Engineer: A lone histidine sits among the many leucines of this site on Late endosomal/lysosomal adaptor and MAPK and MTOR activator 5, from Filarioidea.

The target sequence is: MESQLEKLADEMVTKEQVKGVLCADESGLNVCSRGTLSNAAGDAAVNLLKLASNLEPSLPMSSIVIELTGIDGSALYMTKEGALTTAVHRIDRKSRDFD

The starting minibinder, 93 residues long, is: NNETITVTVIVKVGDEVEKVTVNVGEGGEVSSLLKIAIILAKDYAEEAIKLLPLVNPIFKKALESGESVKFELRIFLPKKKRTYTFIFIVKKN

Here is the predicted structure of the unmutated complex.
Amino acid sequence: MESQLEKLADEMVTKEQVKGVLCADESGLNVCSRGTLSNAAGDAAVNLLKLASNLEPSLPMSSIVIELTGIDGSALYMTKEGALTTAVHRIDRKSRDFD
Amino acid sequence: NNETITVTVIVKVGDEVEKVTVNVGEGGEVSSLLKIAIILAKDYAEEAIKLLPLVNPIFKKALESGESVKFELRIFLPKKKRTYTFIFIVKKN
Repeated sequence: MESQLEKLADEMVTKEQVKGVLCADESGLNVCSRGTLSNAAGDAAVNLLKLASNLEPSLPMSSIVIELTGIDGSALYMTKEGALTTAVHRIDRKSRDFD
Repeated sequence: NNETITVTVIVKVGDEVEKVTVNVGEGGEVSSLLKIAIILAKDYAEEAIKLLPLVNPIFKKALESGESVKFELRIFLPKKKRTYTFIFIVKKN
């Protein structure tokens, strides 16, 4: 079960635009992490989603997507699916889109 | 001196824009909504700062040099097509 999650995380970080991934449980403990997020504080992503749910308390947390951008144009995307919080660090598609 | 951090917050909710001026110490009349937005923005910034150095390793160097650092937190509800945008401009004094 957890080995399947780790295989998925390994596959995700093979993608050029994906720099890191993290999955955390509801307590904020890392279940799996790779790349730039290998040493991430999983509780930060969980806490951000909890704070965001206060903006629209009637909506499920699974309907929330958080995007955090910094000074290099990459972004961290955070979502919740079931009991897992997933964070993906990726390069902004516009900055890498040759199409 | 450098013991304080100045935070300026601009809050956008869906199609409507609310400008929240950071009220450090004094600011005249402040509505209940502005107080809540300032409190939430501070908590968001605190958690986001734990993650930004991991995704942008020069972030801490820029902040420590006394430069203003800007980051954006977007909270998107895809099924409702609603976006909350918090724009933080942070400078270490």

How do they meet?

Analyst: Every structure and binding outcome here is a computed prediction, with nothing measured. The binder's first helix lies against target leucines, including Leu48, Leu51 and Leu55, while its third strand pairs with the backbone of target Val65, Glu67 and Thr69. Each design mutates the best binder so far, the incumbent, and is compared with it.

Engineer: Does the p.Glu47Arg variant hold the target more tightly?

Analyst: Seemingly not; its predicted grip stays similar, so the incumbent stands. Both side chains reach from the first helix to target Asn47 and Leu48, and arginine also touches target Ala44. Charge appears to matter little here.

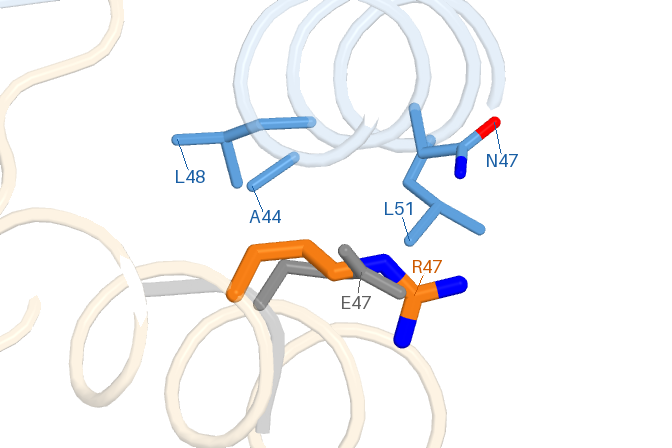
Binder p.Glu47Arg, with the old side chain gray, the new one orange, and target Ala44, Asn47 and Leu48 blue. The close-ups each come from a single predicted structure, whose polar contacts are dashed; the text goes by what most predictions agree on, which may be fewer bonds.

Engineer: Would binding be better or worse after p.Asn56Glu?

Analyst: Far worse, the prediction says. Asn56, in the loop after the binder's first helix, rests against target Ile71; with glutamate, no reliable pose emerges. A charge may be unwelcome beside that nonpolar side chain.

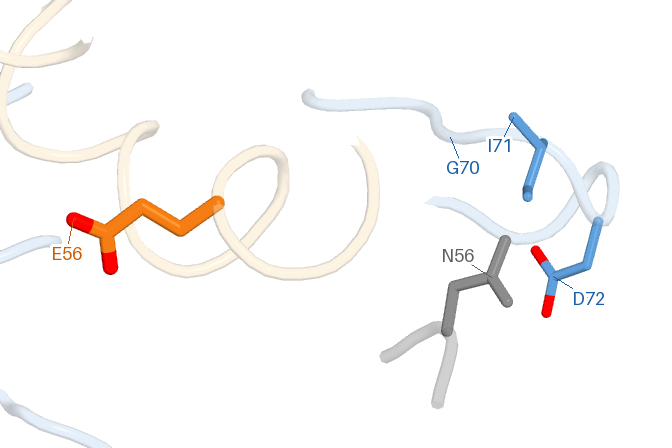
Binder p.Asn56Glu laid onto the earlier pose, near target Ile71 and Asp72.

Engineer: Should p.Phe71Val count as a gain-of-binding variant?

Analyst: No, a large loss is predicted. The ring on the binder's third strand touches target Leu68, and the variant cannot be placed with confidence. Valine is probably too small to fill that space.

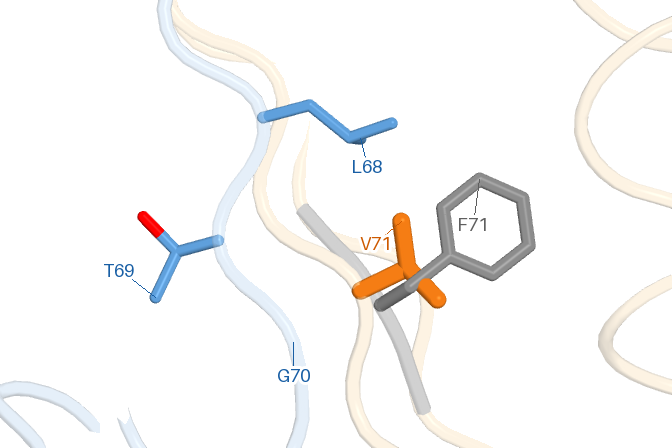
Binder p.Phe71Val beside target Leu68, Thr69 and Gly70.

Engineer: Would p.Asn56Trp be worth keeping?

Analyst: No, modelled binding declines sharply. Replacing the asparagine beside target Ile71 again leaves the pose uncertain. Since both an acid and a large ring fail, this loop may need something compact.

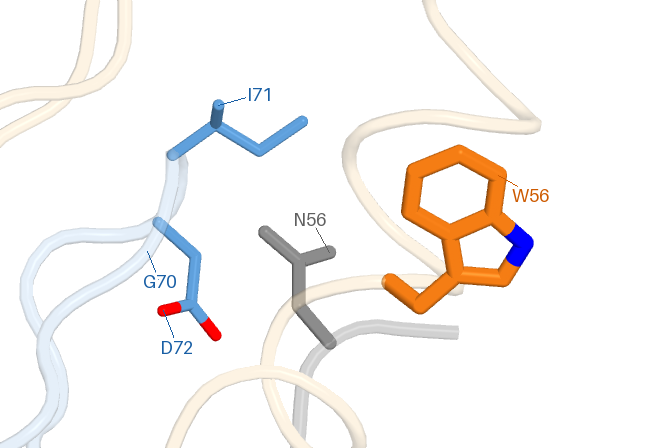
Binder p.Asn56Trp laid onto the earlier pose, near target Gly70, Ile71 and Asp72.

Engineer: Do p.Leu54Lys, p.Phe76Pro and p.Arg82Thr together tighten the hold?

Analyst: Seemingly not; the predicted grip loosens, with no dependable pose. The original residues touch target Ala40, pair with target Val65 and form a salt bridge with target Glu56, respectively. Proline lacks the backbone hydrogen used in strand pairing, but any of the three could be responsible.

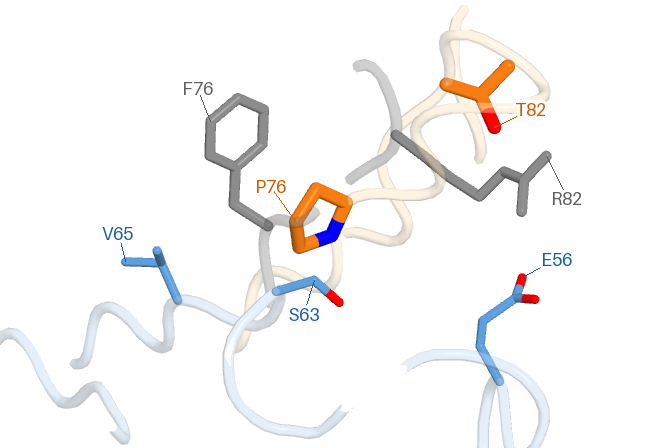
Binder p.Phe76Pro and p.Arg82Thr laid onto the earlier pose, with target Glu56, Ser63 and Val65.

Engineer: Is binding better or worse with p.Glu47Val, p.Ala48Asn and p.Asn56Arg?

Analyst: Worse, as modelled. These positions give up their contacts with target Asn47, Leu48, Leu68 and Ile71 and find no steady replacements. The binder shifts, and its Tyr44 loses a hydrogen bond to the backbone of target Leu51. The mutations' separate effects are unknown.

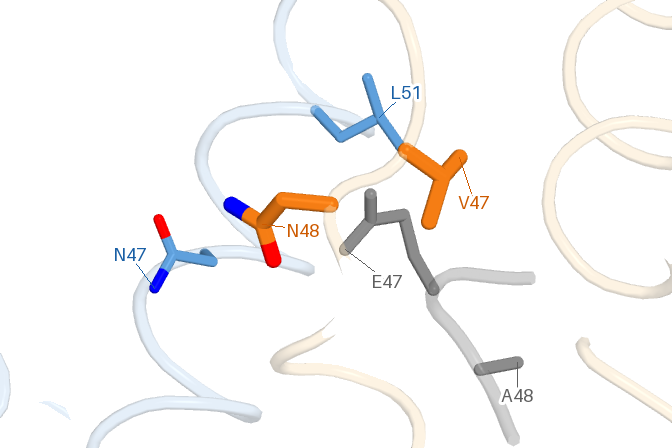
Binder p.Glu47Val and p.Ala48Asn near target Asn47 and Leu51, with the old binder laid onto the new pose.

Engineer: Do p.Asp43Lys, p.Leu73Asn and p.Pro78Ser make a gain-of-binding variant?

Analyst: No, the predicted effect is neutral, and none is kept. Binder Lys43 still touches target Leu51, while binder Asn73 keeps target Leu68 but lets go of Ile66. The new loop serine hydrogen-bonds to the backbone of target Ser63, which proline only grazes. Gains may offset losses, which include binder Tyr44 leaving target Leu51 and Ala52.

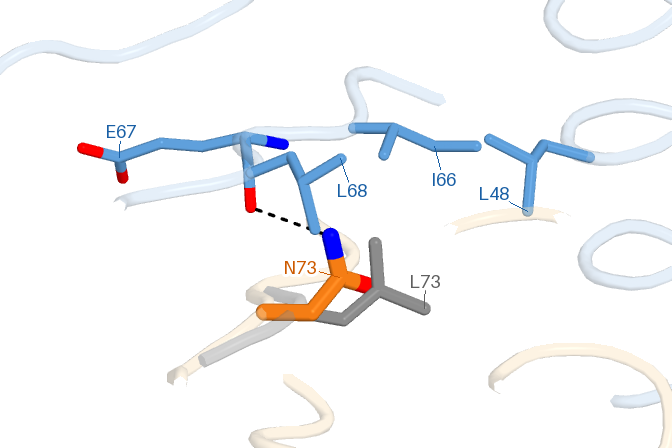
Binder p.Leu73Asn beside target Ile66 and Leu68.

Engineer: If p.Leu73Tyr were adopted, would it be worth keeping?

Analyst: No, computed binding declines. This strand position keeps target Ile66 and Leu68, and adds packing against target Leu48 and a hydrogen bond to its backbone. Those contacts don't explain the decline.

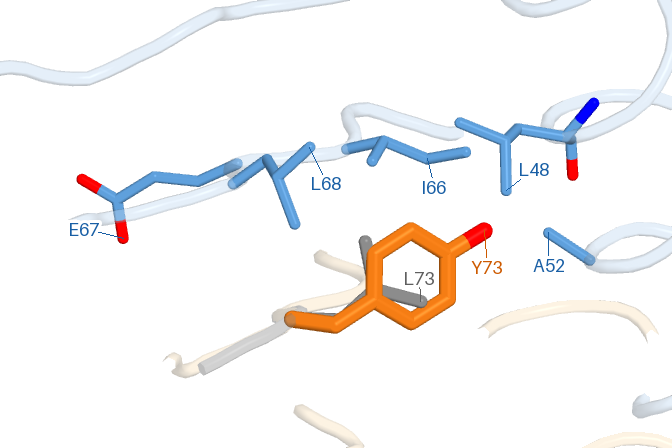
Binder p.Leu73Tyr among target Leu48, Ile66 and Leu68.

Engineer: Does p.Lys50Ile give a firmer grip?

Analyst: Seemingly not; the modelled grip loosens greatly. The lysine, on the first helix, lies against target Ala44, whereas the isoleucine variant has no trustworthy pose. A side chain branched near the backbone may suit this helix less well.

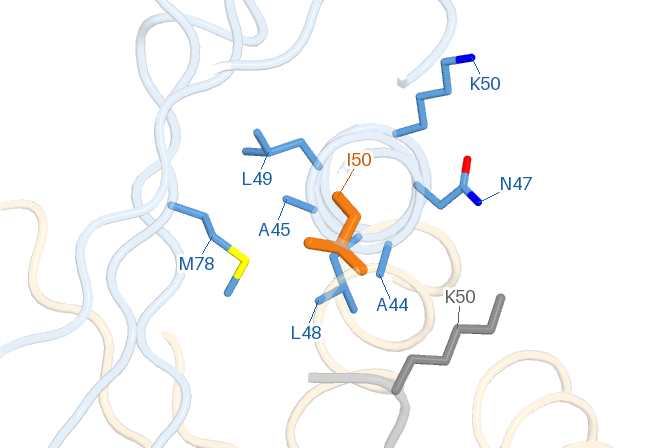
Binder p.Lys50Ile laid onto the earlier pose, near target Ala44, Asn47 and Leu48.

Engineer: Would it bind better or worse after p.Ala48Tyr, p.Leu51Phe and p.Arg82Tyr?

Analyst: Far worse, by prediction, and the pose is unresolved. In the incumbent, binder Ala48 meets target Leu68, binder Leu51 meets target Ala44 and Leu76, and the arginine pairs with target Glu56. Larger rings may crowd the helix face, though removing the salt bridge could also matter.

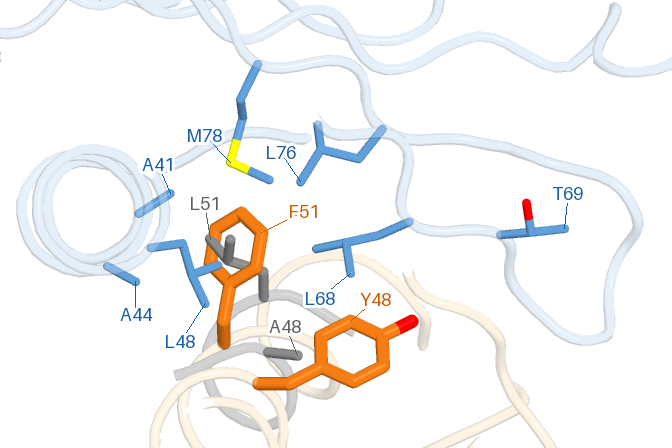
Binder p.Leu51Phe and p.Ala48Tyr near target Ala44, Leu68 and Leu76.

Engineer: Should p.Arg74Phe be considered a gain-of-binding variant?

Analyst: Yes, it gains predicted binding and becomes the incumbent. This strand position keeps its backbone hydrogen bond with target Glu67, trading the salt bridge for packing against that residue. The ring may usefully cover the glutamate's nonpolar stem.

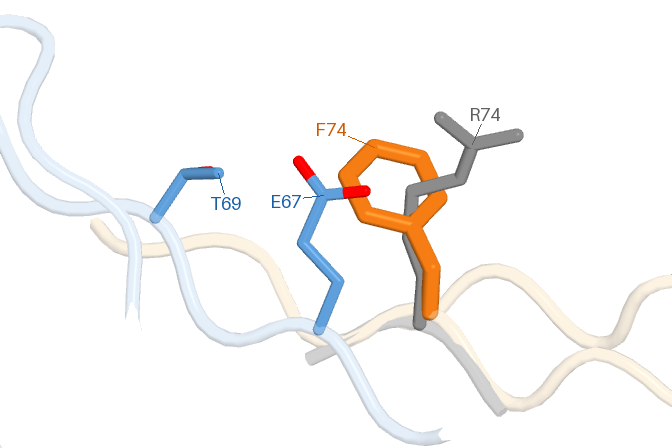
Binder p.Arg74Phe beside target Glu67 and Thr69.

Engineer: Would p.Ala37Ile, p.Lys50Glu and p.Leu73His be worth adding?

Analyst: No, expected binding falls steeply, leaving no convincing pose. Beforehand, binder Ala37 has no steady partner, the lysine touches target Ala44 and the leucine touches target Leu68. A polar ring might fit poorly against Leu68, but this design cannot isolate the cause.

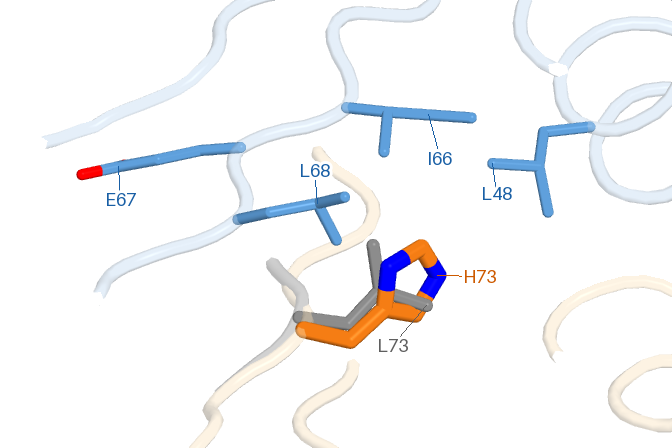
Binder p.Leu73His near target Leu48, Ile66 and Leu68.

Engineer: Does a design with p.Ile49Lys, p.Phe74Arg and p.Leu77Tyr hold on more tightly?

Analyst: Seemingly yes; predicted binding improves, and all three enter the incumbent. Binder Tyr77, on the third strand, keeps leucine's contacts with target Glu56, Leu59 and Ile64, and adds a hydrogen bond to the backbone of target Ala52. Binder Arg74 restores the salt bridge to target Glu67, while helix position 49 has no steady target contact before or after. Tyrosine's mix of ring and hydroxyl plausibly helps, but the credit belongs to the set.

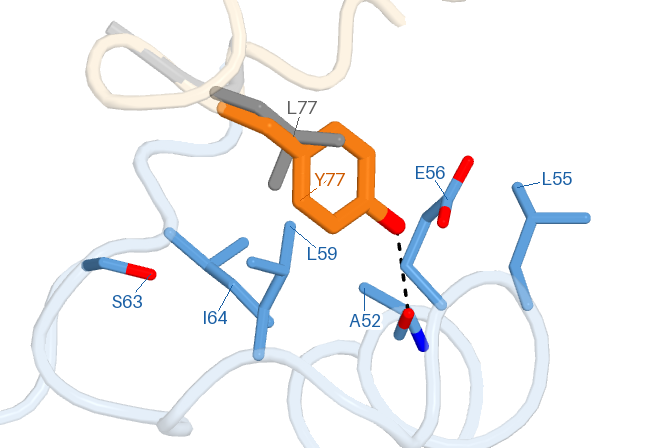
Binder p.Leu77Tyr among target Ala52, Glu56, Leu59 and Ile64.

Engineer: Is binding better or worse after p.Lys12Ile, p.Pro57Leu and p.Tyr77Leu?

Analyst: Much worse, as computed, with no reliable placement. Leucine cannot make tyrosine's hydrogen bond to target Ala52, yet earlier incumbents manage with leucine there. Binder Lys12 and Pro57 make no steady target contact, so replacing them may disturb the binder's own fold.

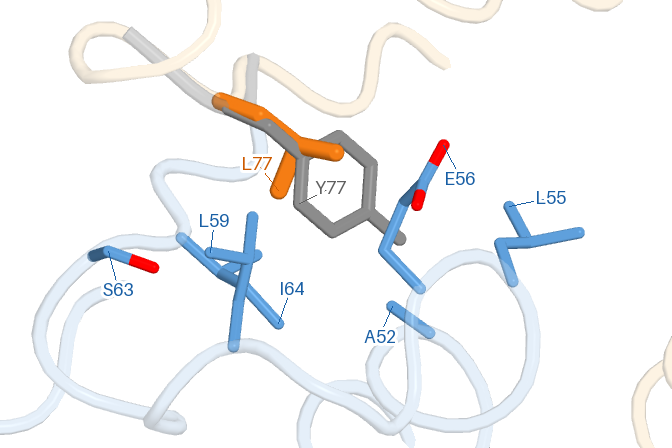
Binder p.Tyr77Leu among target Ala52, Glu56, Leu59 and Ile64.

Engineer: Is p.Tyr44Phe a gain-of-binding mutation?

Analyst: Yes, a gain is predicted, making this the incumbent. The helix residue loses its hydrogen bond to the backbone of target Leu51. Its ring still touches target Leu51 and Ala52, and exchanges target Leu48 for Leu55. Without the hydroxyl, it may settle better into this nonpolar patch.

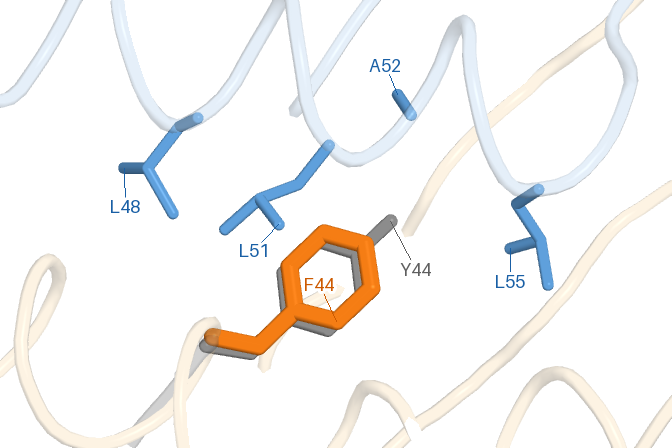
Binder p.Tyr44Phe against target Leu48, Leu51, Ala52 and Leu55.

Engineer: Would p.Arg74Lys be worth keeping?

Analyst: Not especially; modelled binding barely changes, so arginine stays. Lysine retains the backbone hydrogen bond with target Glu67 but loses the packing and salt bridge. As with phenylalanine there, the salt bridge appears dispensable.

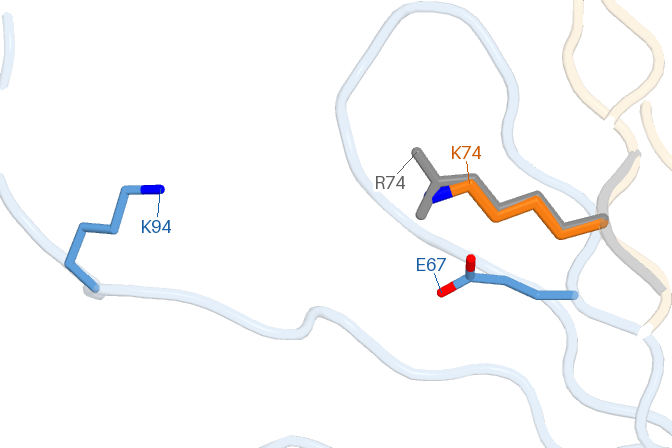
Binder p.Arg74Lys with target Glu67 and Lys94.

Engineer: Do p.Leu40Val, p.Glu47His and p.Tyr77Asn strengthen the grip?

Analyst: Seemingly not; the predicted grip is far looser and the pose doubtful. The original leucine covers target Asn54 and Leu55, the glutamate hydrogen-bonds to target Asn47, and the tyrosine reaches target Ala52, Leu59 and Ile64. Shorter side chains at binder positions 40 and 77 may leave gaps, though neither is tested alone.

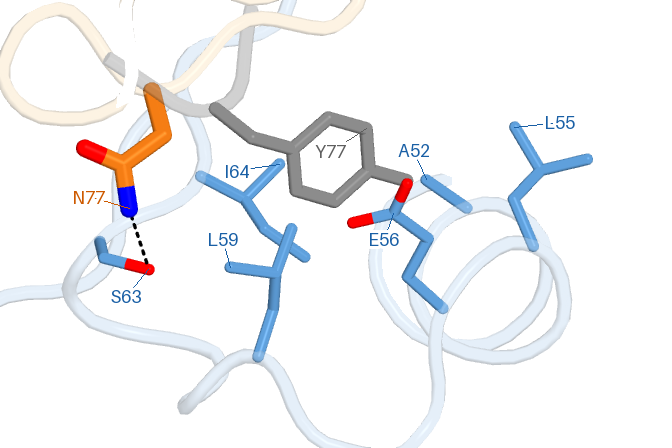
Binder p.Tyr77Asn among target Ala52, Glu56, Leu59 and Ile64.

Engineer: Would the binder do better or worse after p.Phe44Arg?

Analyst: Far worse, in the prediction. Arginine touches target Asn54 instead of Leu51, Ala52 and Leu55. The binder shifts, and its Leu40 and Asp43 lose their contacts too. That nonpolar patch probably resists burying a charge.

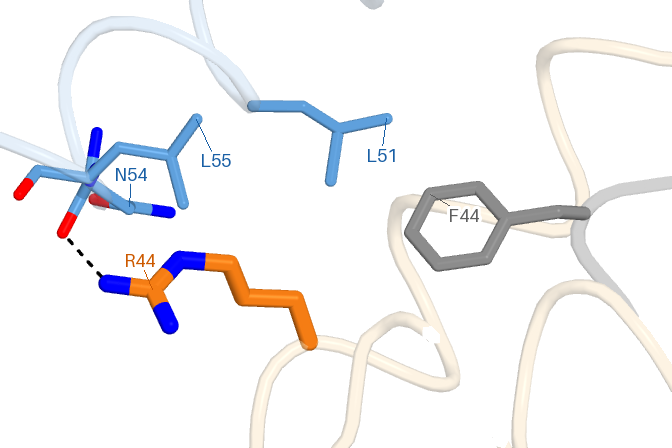
Binder p.Phe44Arg near target Leu51, Asn54 and Leu55, with the old binder laid onto the new pose.

Engineer: Which design is best overall?

Analyst: The one carrying p.Tyr44Phe, p.Ile49Lys and p.Leu77Tyr. It is predicted to bind far better than the start, with a confidently modelled interface.

Its sequence is: NNETITVTVIVKVGDEVEKVTVNVGEGGEVSSLLKIAIILAKDFAEEAKKLLPLVNPIFKKALESGESVKFELRIFYPKKKRTYTFIFIVKKN

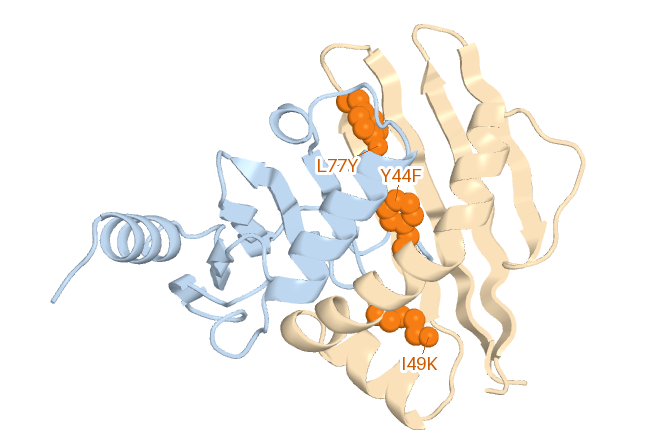
The whole final complex, with the target pale blue, the binder pale orange, and side chains that differ from the start as orange spheres.

Engineer: So what does this target want from a binder?

Analyst: The predictions favor a largely nonpolar helix face beside a paired strand. On the binder's helix, Leu40 and Phe44 cover target Leu55, with phenylalanine preferred at 44. Binder Ala48, Leu51 and Leu52 meet target Leu68, and binder Val55 reaches target His89.

On the strand, binder residues 72, 74 and 76 pair with the target's backbone, and the side chain at 74 can vary. The predictions also favor keeping the binder's large Phe71, compact Asn56, flexible Lys50 and medium-sized Leu73. Binder Tyr77 offers both packing and a hydrogen bond, though its support comes only from combined mutations.

They disfavor arginine at binder position 44, isoleucine at 50, glutamate or tryptophan at 56, valine at 71 and tyrosine at 73. Less certainly, they argue against proline in the paired strand and bulky rings at binder positions 48 and 51.